Researcher: The site on this VRR-NUC domain-containing protein mixes acidic and basic side chains with hydrophobic patches and exposed backbone. An antibody must cover the greasy parts without leaving polar groups unpaired.

The target is: MREAVVENKLRNATKQRGGIALKFTSPGLAGVPDRLIILPGEKYAFVEVKRPGGKTRPIQKIRHQQLRNLGCKVYILDHPDNITDILNEIQAV

The starting antibody Fv is: VH: QVQLVQSGAEVKKPGASVKVSCKASGYTSIYYDFHWVRQAPGQGLEWMGYIDWEDGKTKYHQNFKDRVTMTRDTSISTAYMELSRLRSDDTAVYYCARTNRAFYIGRLMDYWGQGTTVTVSS VL: DIVMSQSPSSLSASVGDRVTITCKSSQSLYDINNKINYLAWYQQKPGKSPKLLIYWASRLYSGVPDRFSGSGSGTDFTLTISSLQPEDFATYYCQQSLSGWTFGQGTKLEIK

Co-folded model of the target and the binder:
């Protein structure tokens, strides 16, 4: 299963909850997560999308920790089966 | 369905070592940690440490740091816990448990192995 | 380590009773960034592995009967069984996961 398939499923599930899964980029700063998920009620998180079994690159680990230190939520999504649980977690906080 | 199946019971002498295995099935993510928790007869639960499945990094509770080694073999989806220089008070049921690290907030031991009884007697 | 203390250590009760078990942590389990308490409750029957009941202090885990509920915040937490059933006689553990992984000493719930 390709990363794009996992990413499309995330985008669709986010939309079904009334949210948006923005493509997130930062020119000049490597390793940022692929998506910024925004759900109703100011519920948001970053999501790193991986193909099944895909590993986090070292620069991604550094960037994820940097974002977490600032108080942001950062998830890693490597299988569509985890999408519902991730979105539930974002909305529950 | 995620299942954690542990190796069978062990009887050991003081000073020996024991290696318990925990095989995971029914899950394809690599973003989880295997925890080891033991329970002496009639006692409560004691956390021993974990191994990060993705990169193999470990964290051990200070009480076990000098005697425990946690490893994993990704090719067979199996985690291992080895406890050395066994003493009679290491007699316990040893559990593996999983936390799903892909969830930033989820620090839940939602799946547990059936337990492995280790008896240390002279 | 964050110390977890449960009360009572043991409890006798009858089917149909309302039961409460308390858990106190040596420091607050509330994470201001995530706005949750890193406190879970587990049930363990003799000879069996623990089973997750409640997470984030008050969220019911999937498949757990709604007679179980959790409450509390910060340092003081309560597990409640609203109408005790025969299968609920077990030992209950609270657990913090804010800093490391520490279990309470357990509360044994016995049939009267």
């Amino acid at each position: 299963m390709r990363e794009a398939v996992v990413e499309n499923k995330l985008r669709n599930a986010t939309k079904q909850r009334g949210g948006i899964a923005l493509k997130f980029t930062s020119p000049g700063l490597a390793g940022v997560p692929d998506r910024l998920i925004i759900l109703p009620g100011e519920k948001y998180a970053f999501v790193e999308v991986k193909r099944p079994g895909g590993k986090t690159r070292p620069i991604q680990k550094i960037r994820h920790q940097q974002l977490r230190n600032l108080g942001c939520k950062v998830y890693i999504l490597d299988h569509p089966d985890n999408i519902t649980d991730i979105l539930n977690e974002i909305q529950a906080v | 369905q995620v299942q954690l199946v542990q190796s069978g019971a062990e009887v050991k002498k003081p000073g020996a070592s024991v290696k318990v295995s925990c095989k995971a099935s029914g899950y394809t993510s690599i973003y989880y940690d295997f925890h080891w928790v033991r329970q002496a007869p009639g006692q409560g639960l004691e956390w021993m440490g974990y191994i990060d499945w993705e990169d193999g990094k470990t964290k051990y509770h200070q009480n076990f740091k000098d005697r425990v080694t946690m490893t994993r073999d990704t090719s067979i989806s199996t985690a291992y816990m080895e406890l050395s220089r066994l003493r009679s008070d290491d007699t316990a049921v040893y559990y593996c448990a999983r936390t799903n690290r892909a969830f930033y907030i989820g620090r839940l031991m939602d799946y547990w192995g059936q337990g492995t009884t280790v008896t240390v007697s002279s | 380590d964050i110390v977890m203390s449960q009360s009572p250590s043991s409890l006798s009760a009858s089917v149909g009773d309302r039961v409460t078990i308390t858990c106190k942590s040596s420091q607050s389990l509330y994470d201001i960034n995530n706005k949750i308490n890193y406190l879970a409750w587990y049930q363990q029957k003799p000879g069996k592995s623990p089973k997750l009941l409640i997470y984030w202090a008050s969220r019911l885990y999937s498949g757990v009967p709604d007679r179980f509920s959790g409450s509390g915040s910060g340092t003081d937490f309560t597990l409640t069984i609203s109408s005790l059933q025969p299968e609920d006689f077990a030992t209950y553990y609270c657990q913090q996961s804010l800093s490391g992984w520490t279990f309470g000493q357990g509360t044994k719930l016995e049939i009267k």

Modeller: Each structure and binding result we discuss comes from computation rather than measurement. Numbering runs sequentially along each chain, following no antibody convention.

Researcher: What does heavy-chain A102L do in CDR-H3?

Modeller: It is predicted to bind worse than the start, which remains the running best. Alanine only grazes the target's Y75 and I76, and with leucine the antibody has no reliable placement. There may be too little room beside that strand for a branched side chain.

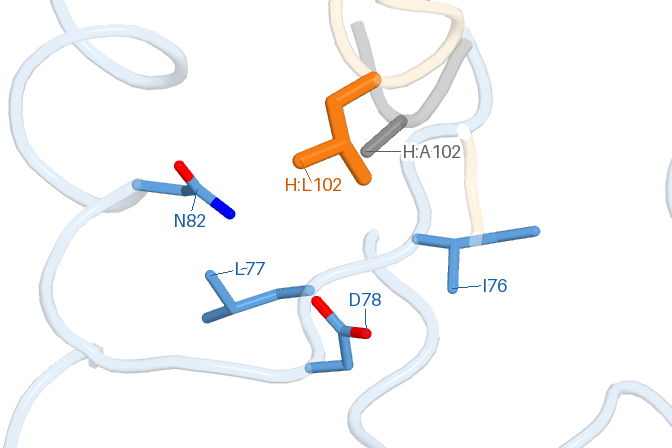
Heavy-chain A102L, with the old side chain gray, the new one orange, and target I76, L77, D78 and N82 blue. Each close-up shows one of several predicted models, with close polar atoms joined by dashes; some don't hold up in repeat predictions, and the text doesn't count them.

Researcher: And heavy-chain S29E, in CDR-H1?

Modeller: That design is predicted to bind far worse. Serine hydrogen-bonds to the target's D78, whereas the glutamate version finds no dependable pose. Replacing a hydroxyl donor with a negative charge beside aspartate probably turns attraction into repulsion.

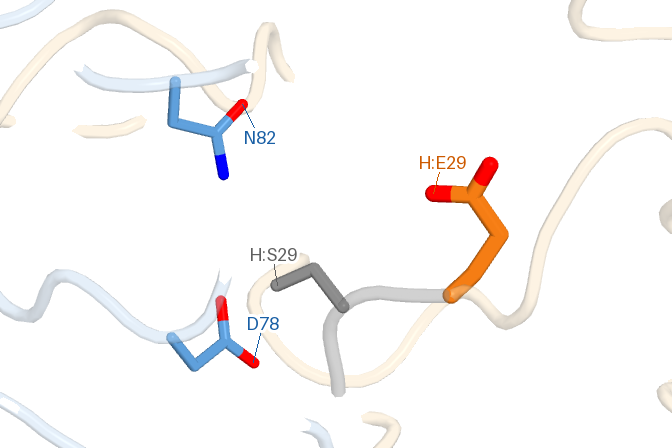
Heavy-chain S29E laid onto the earlier pose, beside target D78 and N82.

Researcher: How about light-chain N33R, in CDR-L1?

Modeller: Predicted binding stays about the same, so the mutation is not kept. Asparagine brushes the target's K73, and arginine just reaches its R68 and N69. Neither makes a substantial contact, which may explain the indifference.

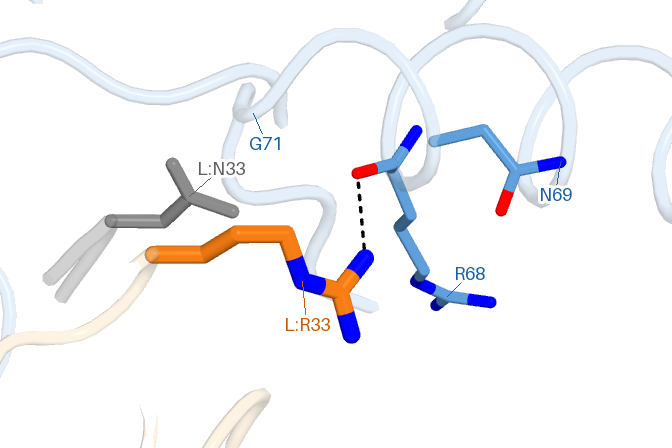
Light-chain N33R with target R68, N69 and G71.

Researcher: What happens with heavy-chain T28Q, in CDR-H1?

Modeller: The antibody is predicted to bind far worse. Threonine has only a glancing contact with the target's H79, yet glutamine leaves the complex uncertain. The contacts do not explain so large a loss.

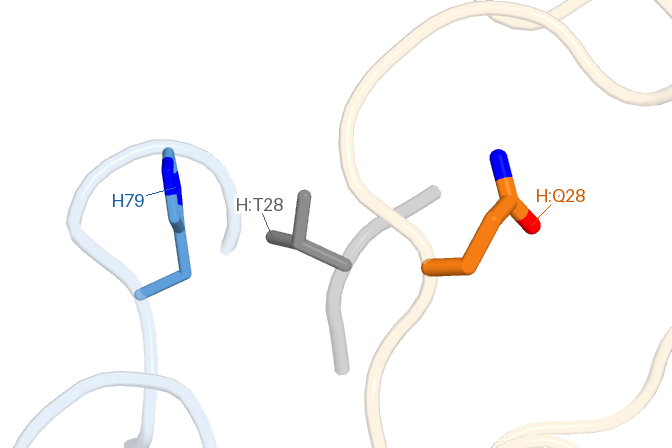
Heavy-chain T28Q near target H79.

Researcher: And heavy-chain G106R, in CDR-H3?

Modeller: This design is predicted to bind better and becomes the running best. Glycine's backbone hydrogen bond to the target's E89 gives way to an arginine salt bridge with the same residue, a plausible benefit on this acidic helix.

Other contacts shift too. Heavy-chain A102 settles against target I76, and heavy-chain F103 against target Y75. Heavy-chain Y104 trades its packing on that tyrosine for a hydrogen bond to the target's C72 backbone, while heavy-chain I30 and I105 lose their backbone bonds to target D78 and E89, respectively.

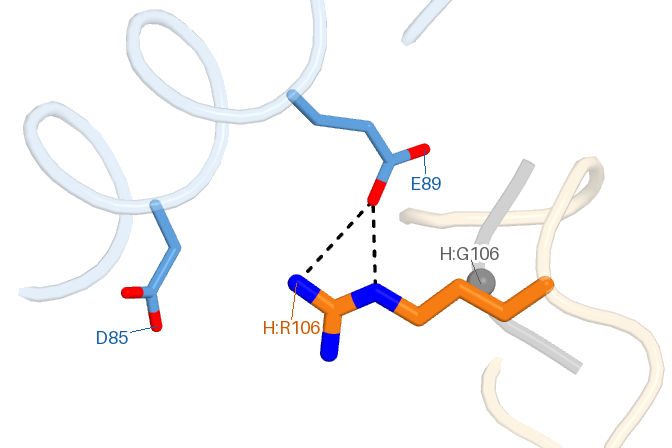
Heavy-chain G106R with target D85 and E89.

Researcher: In the same loop, what about heavy-chain F103E?

Modeller: It is predicted to bind far worse than the running best. Phenylalanine lies against the target's Y75, N82, D85 and I86. With glutamate the pose changes, and the new side chain forms a salt bridge with target K73 while sitting near the like-charged E89. A partly hydrophobic, partly acidic patch seems a poor home for a carboxylate.

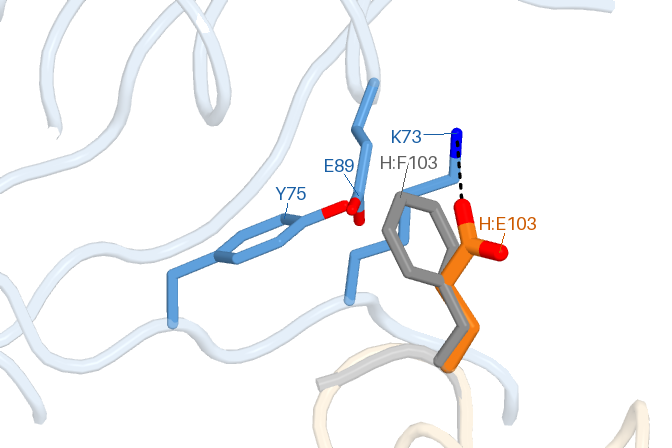
Heavy-chain F103E, with the old binder laid onto the new pose, beside target K73, Y75 and E89.

Researcher: How does heavy-chain F103W fare?

Modeller: Tryptophan is predicted to make binding far worse. Phenylalanine's fit between the target's strand and helix is replaced by no convincing arrangement. The larger double ring may exceed the available space.

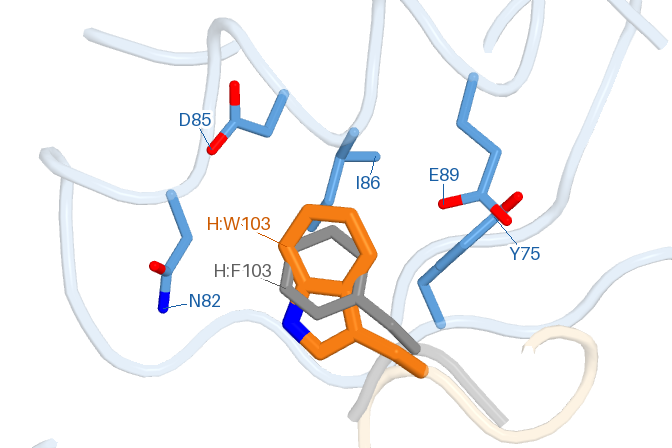
Heavy-chain F103W among target Y75, N82, D85, I86 and E89.

Researcher: What does heavy-chain R106L do?

Modeller: That design is predicted to bind far worse. Leucine cannot make arginine's salt bridge to the target's E89, and no trustworthy pose emerges. Even glycine offered a backbone bond, so I infer that this spot favors polar partners and tolerates greasy bulk poorly.

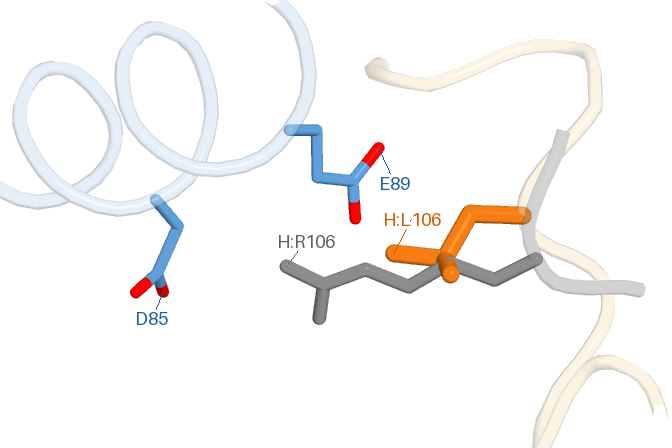
Heavy-chain R106L beside target D85 and E89.

Researcher: And heavy-chain F103Y?

Modeller: With tyrosine, the antibody is predicted to bind worse. The ring still rests on the target's N82, D85 and I86, and adds hydrogen bonds to N82 and D85. However, it leaves target Y75, and heavy-chain A102 loses its packing and backbone hydrogen bond with target I76. The new bonds may not repay the cost of accommodating a hydroxyl and stripping away its water.

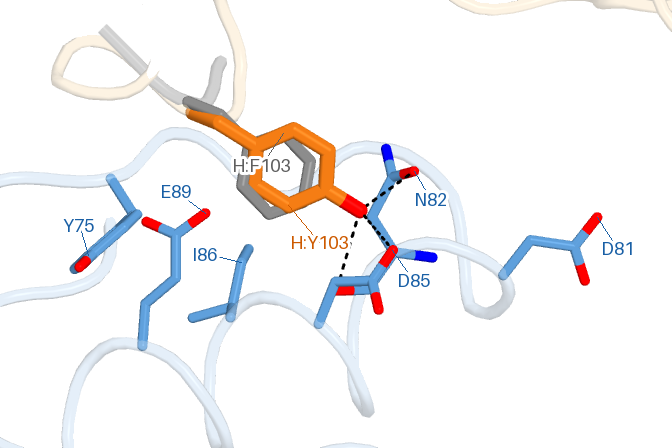
Heavy-chain F103Y with target Y75, N82, D85 and I86.

Researcher: In CDR-H2, what comes of heavy-chain E54K?

Modeller: Predicted binding is far worse. Glutamate hydrogen-bonds to the side chain and backbone of the target's T56 and pairs with its K61; the lysine design cannot be placed with confidence. Reversing the charge removes the acceptor and probably sets lysine against lysine.

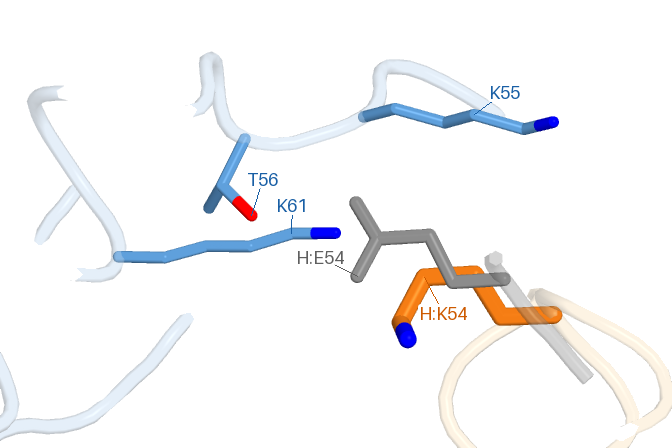
Heavy-chain E54K with target K55, T56 and K61.

Researcher: What about heavy-chain I30N, in CDR-H1?

Modeller: It is predicted to bind worse. Isoleucine leans on the target's loop at G53 and K55, while asparagine instead hydrogen-bonds to the backbone of target G53 and G54. Nonpolar coverage seems more valuable here than bonds that water could also supply.

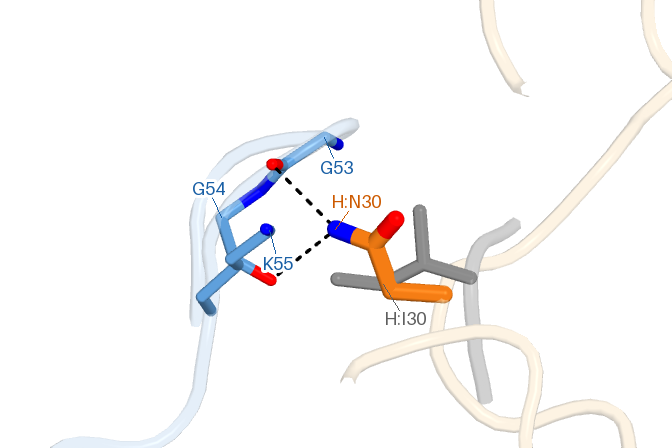
Heavy-chain I30N beside target G53, G54 and K55.

Researcher: And light-chain I36F, in CDR-L1?

Modeller: This one is predicted to bind worse. Isoleucine skims the target's V93, but phenylalanine finds no consistent partner. Light-chain W56 also loses contact with that valine, and heavy-chain Y104 loses its bond to the target's C72 backbone. The ring may act indirectly by nudging neighboring loops.

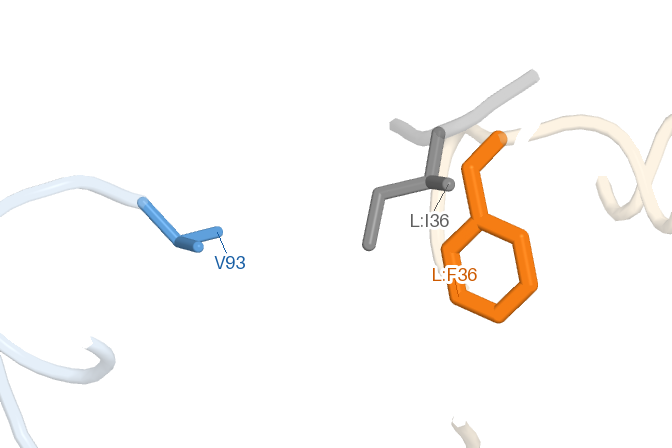
Light-chain I36F near target V93.

Researcher: How does heavy-chain Y104M turn out, in CDR-H3?

Modeller: The methionine design is predicted to bind worse. Tyrosine spans the target's R68 and V74 and hydrogen-bonds to its C72 backbone. Methionine retains only the R68 contact, and heavy-chain A102 stops packing against target I76. A flexible thioether apparently cannot replace a broad ring with a polar tip.

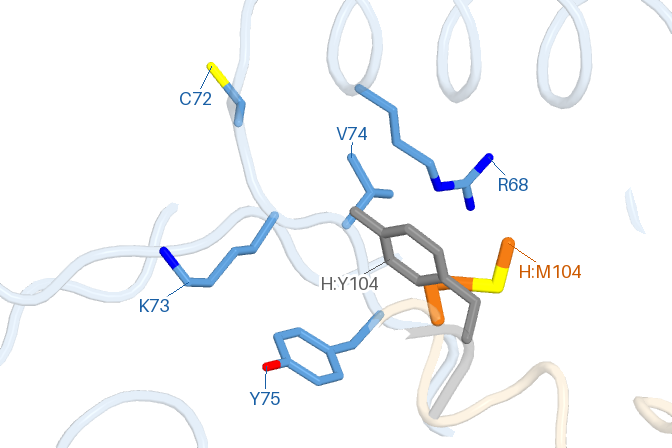
Heavy-chain Y104M with target R68, C72, K73, V74 and Y75.

Researcher: What follows from heavy-chain Y31K, in CDR-H1?

Modeller: Binding is predicted to be far worse. Tyrosine sits against the target's I76 and D78, hydrogen-bonding to the backbone of its G54 and T56 and to the T56 side chain. Lysine yields no settled pose, probably because it cannot reproduce that combination of flat packing and precisely directed bonds.

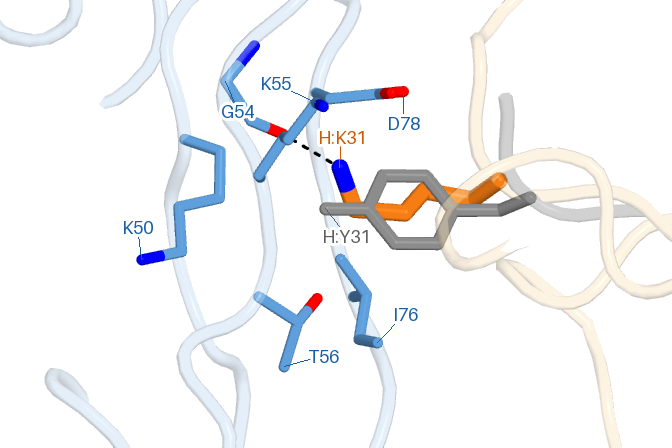
Heavy-chain Y31K among target K50, G54, K55, T56, I76 and D78.

Researcher: And heavy-chain I105K, in CDR-H3?

Modeller: It is predicted to bind far worse. Isoleucine rests against the target's K73, whereas lysine holds no stable contact, perhaps because the positive charges repel. The interface also rearranges: heavy-chain Y27 gains contacts with target P52, G53 and D78, while heavy-chain E54 loses its bonds to target T56 and K61.

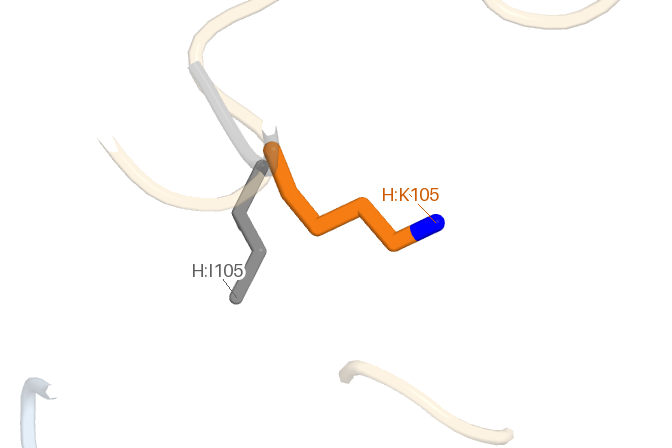
Heavy-chain I105K, with the old binder laid onto the new pose and no target residue near enough to draw.

Researcher: What does heavy-chain F103L do?

Modeller: It is predicted to bind better, and becomes the running best. Leucine keeps phenylalanine's packing on the target's D85 and I86 but gives up Y75 and N82. Heavy-chain I30 regains its backbone bond to target D78, and heavy-chain E54 gains packing on target K55 while losing its bond to the T56 side chain. Heavy-chain A102 lets go of target I76, and heavy-chain framework R72 approaches the like-charged target K55.

These mixed changes do not clearly explain the gain. Since glutamate, tryptophan and tyrosine all fare worse, my inference is that a compact, nonpolar side chain suits this patch.

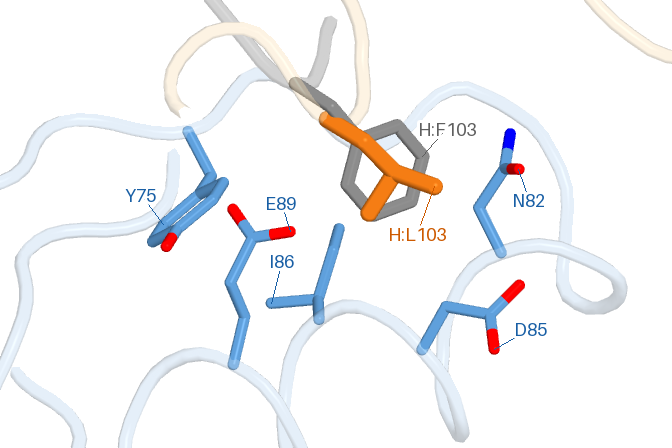
Heavy-chain F103L among target Y75, N82, D85, I86 and E89.

Researcher: Which design is best overall?

Modeller: The one carrying heavy-chain G106R and F103L. It is predicted to bind far better than the start, with moderate confidence in the modelled interface.

Its sequence is: VH: QVQLVQSGAEVKKPGASVKVSCKASGYTSIYYDFHWVRQAPGQGLEWMGYIDWEDGKTKYHQNFKDRVTMTRDTSISTAYMELSRLRSDDTAVYYCARTNRALYIRRLMDYWGQGTTVTVSS VL: DIVMSQSPSSLSASVGDRVTITCKSSQSLYDINNKINYLAWYQQKPGKSPKLLIYWASRLYSGVPDRFSGSGSGTDFTLTISSLQPEDFATYYCQQSLSGWTFGQGTKLEIK

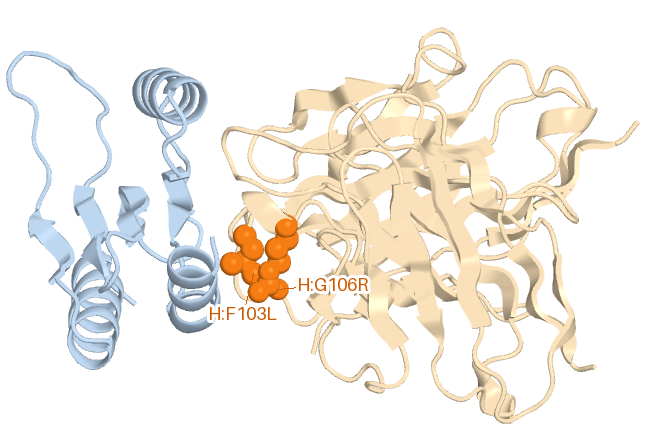
The whole final complex, with the target pale blue, the binder pale orange, and heavy-chain L103 and R106 as orange spheres.

Researcher: So what does this target want from a binder?

Modeller: The predictions favor an interface carried mainly by the heavy chain, with charges matched locally. Heavy-chain R106 pairs with the target's acidic D85 and E89, and heavy-chain E54 and D55 pair with its basic K61. Aliphatic side chains suit heavy-chain 103 against target I86, 105 against target K73, and 30 against target G53 and K55. Tyrosines at heavy-chain 31 and 104 combine packing with bonds to the target's backbone, while heavy-chain S29 offers a small donor to target D78.

They disfavor acid at heavy-chain 29 or 103, lysine at heavy-chain 31, 54 or 105, and leucine at heavy-chain 106. They also caution against the larger residues tried at heavy-chain 28, 102 and 103 and light-chain 36, and against trading nonpolar packing for extra hydrogen bonds.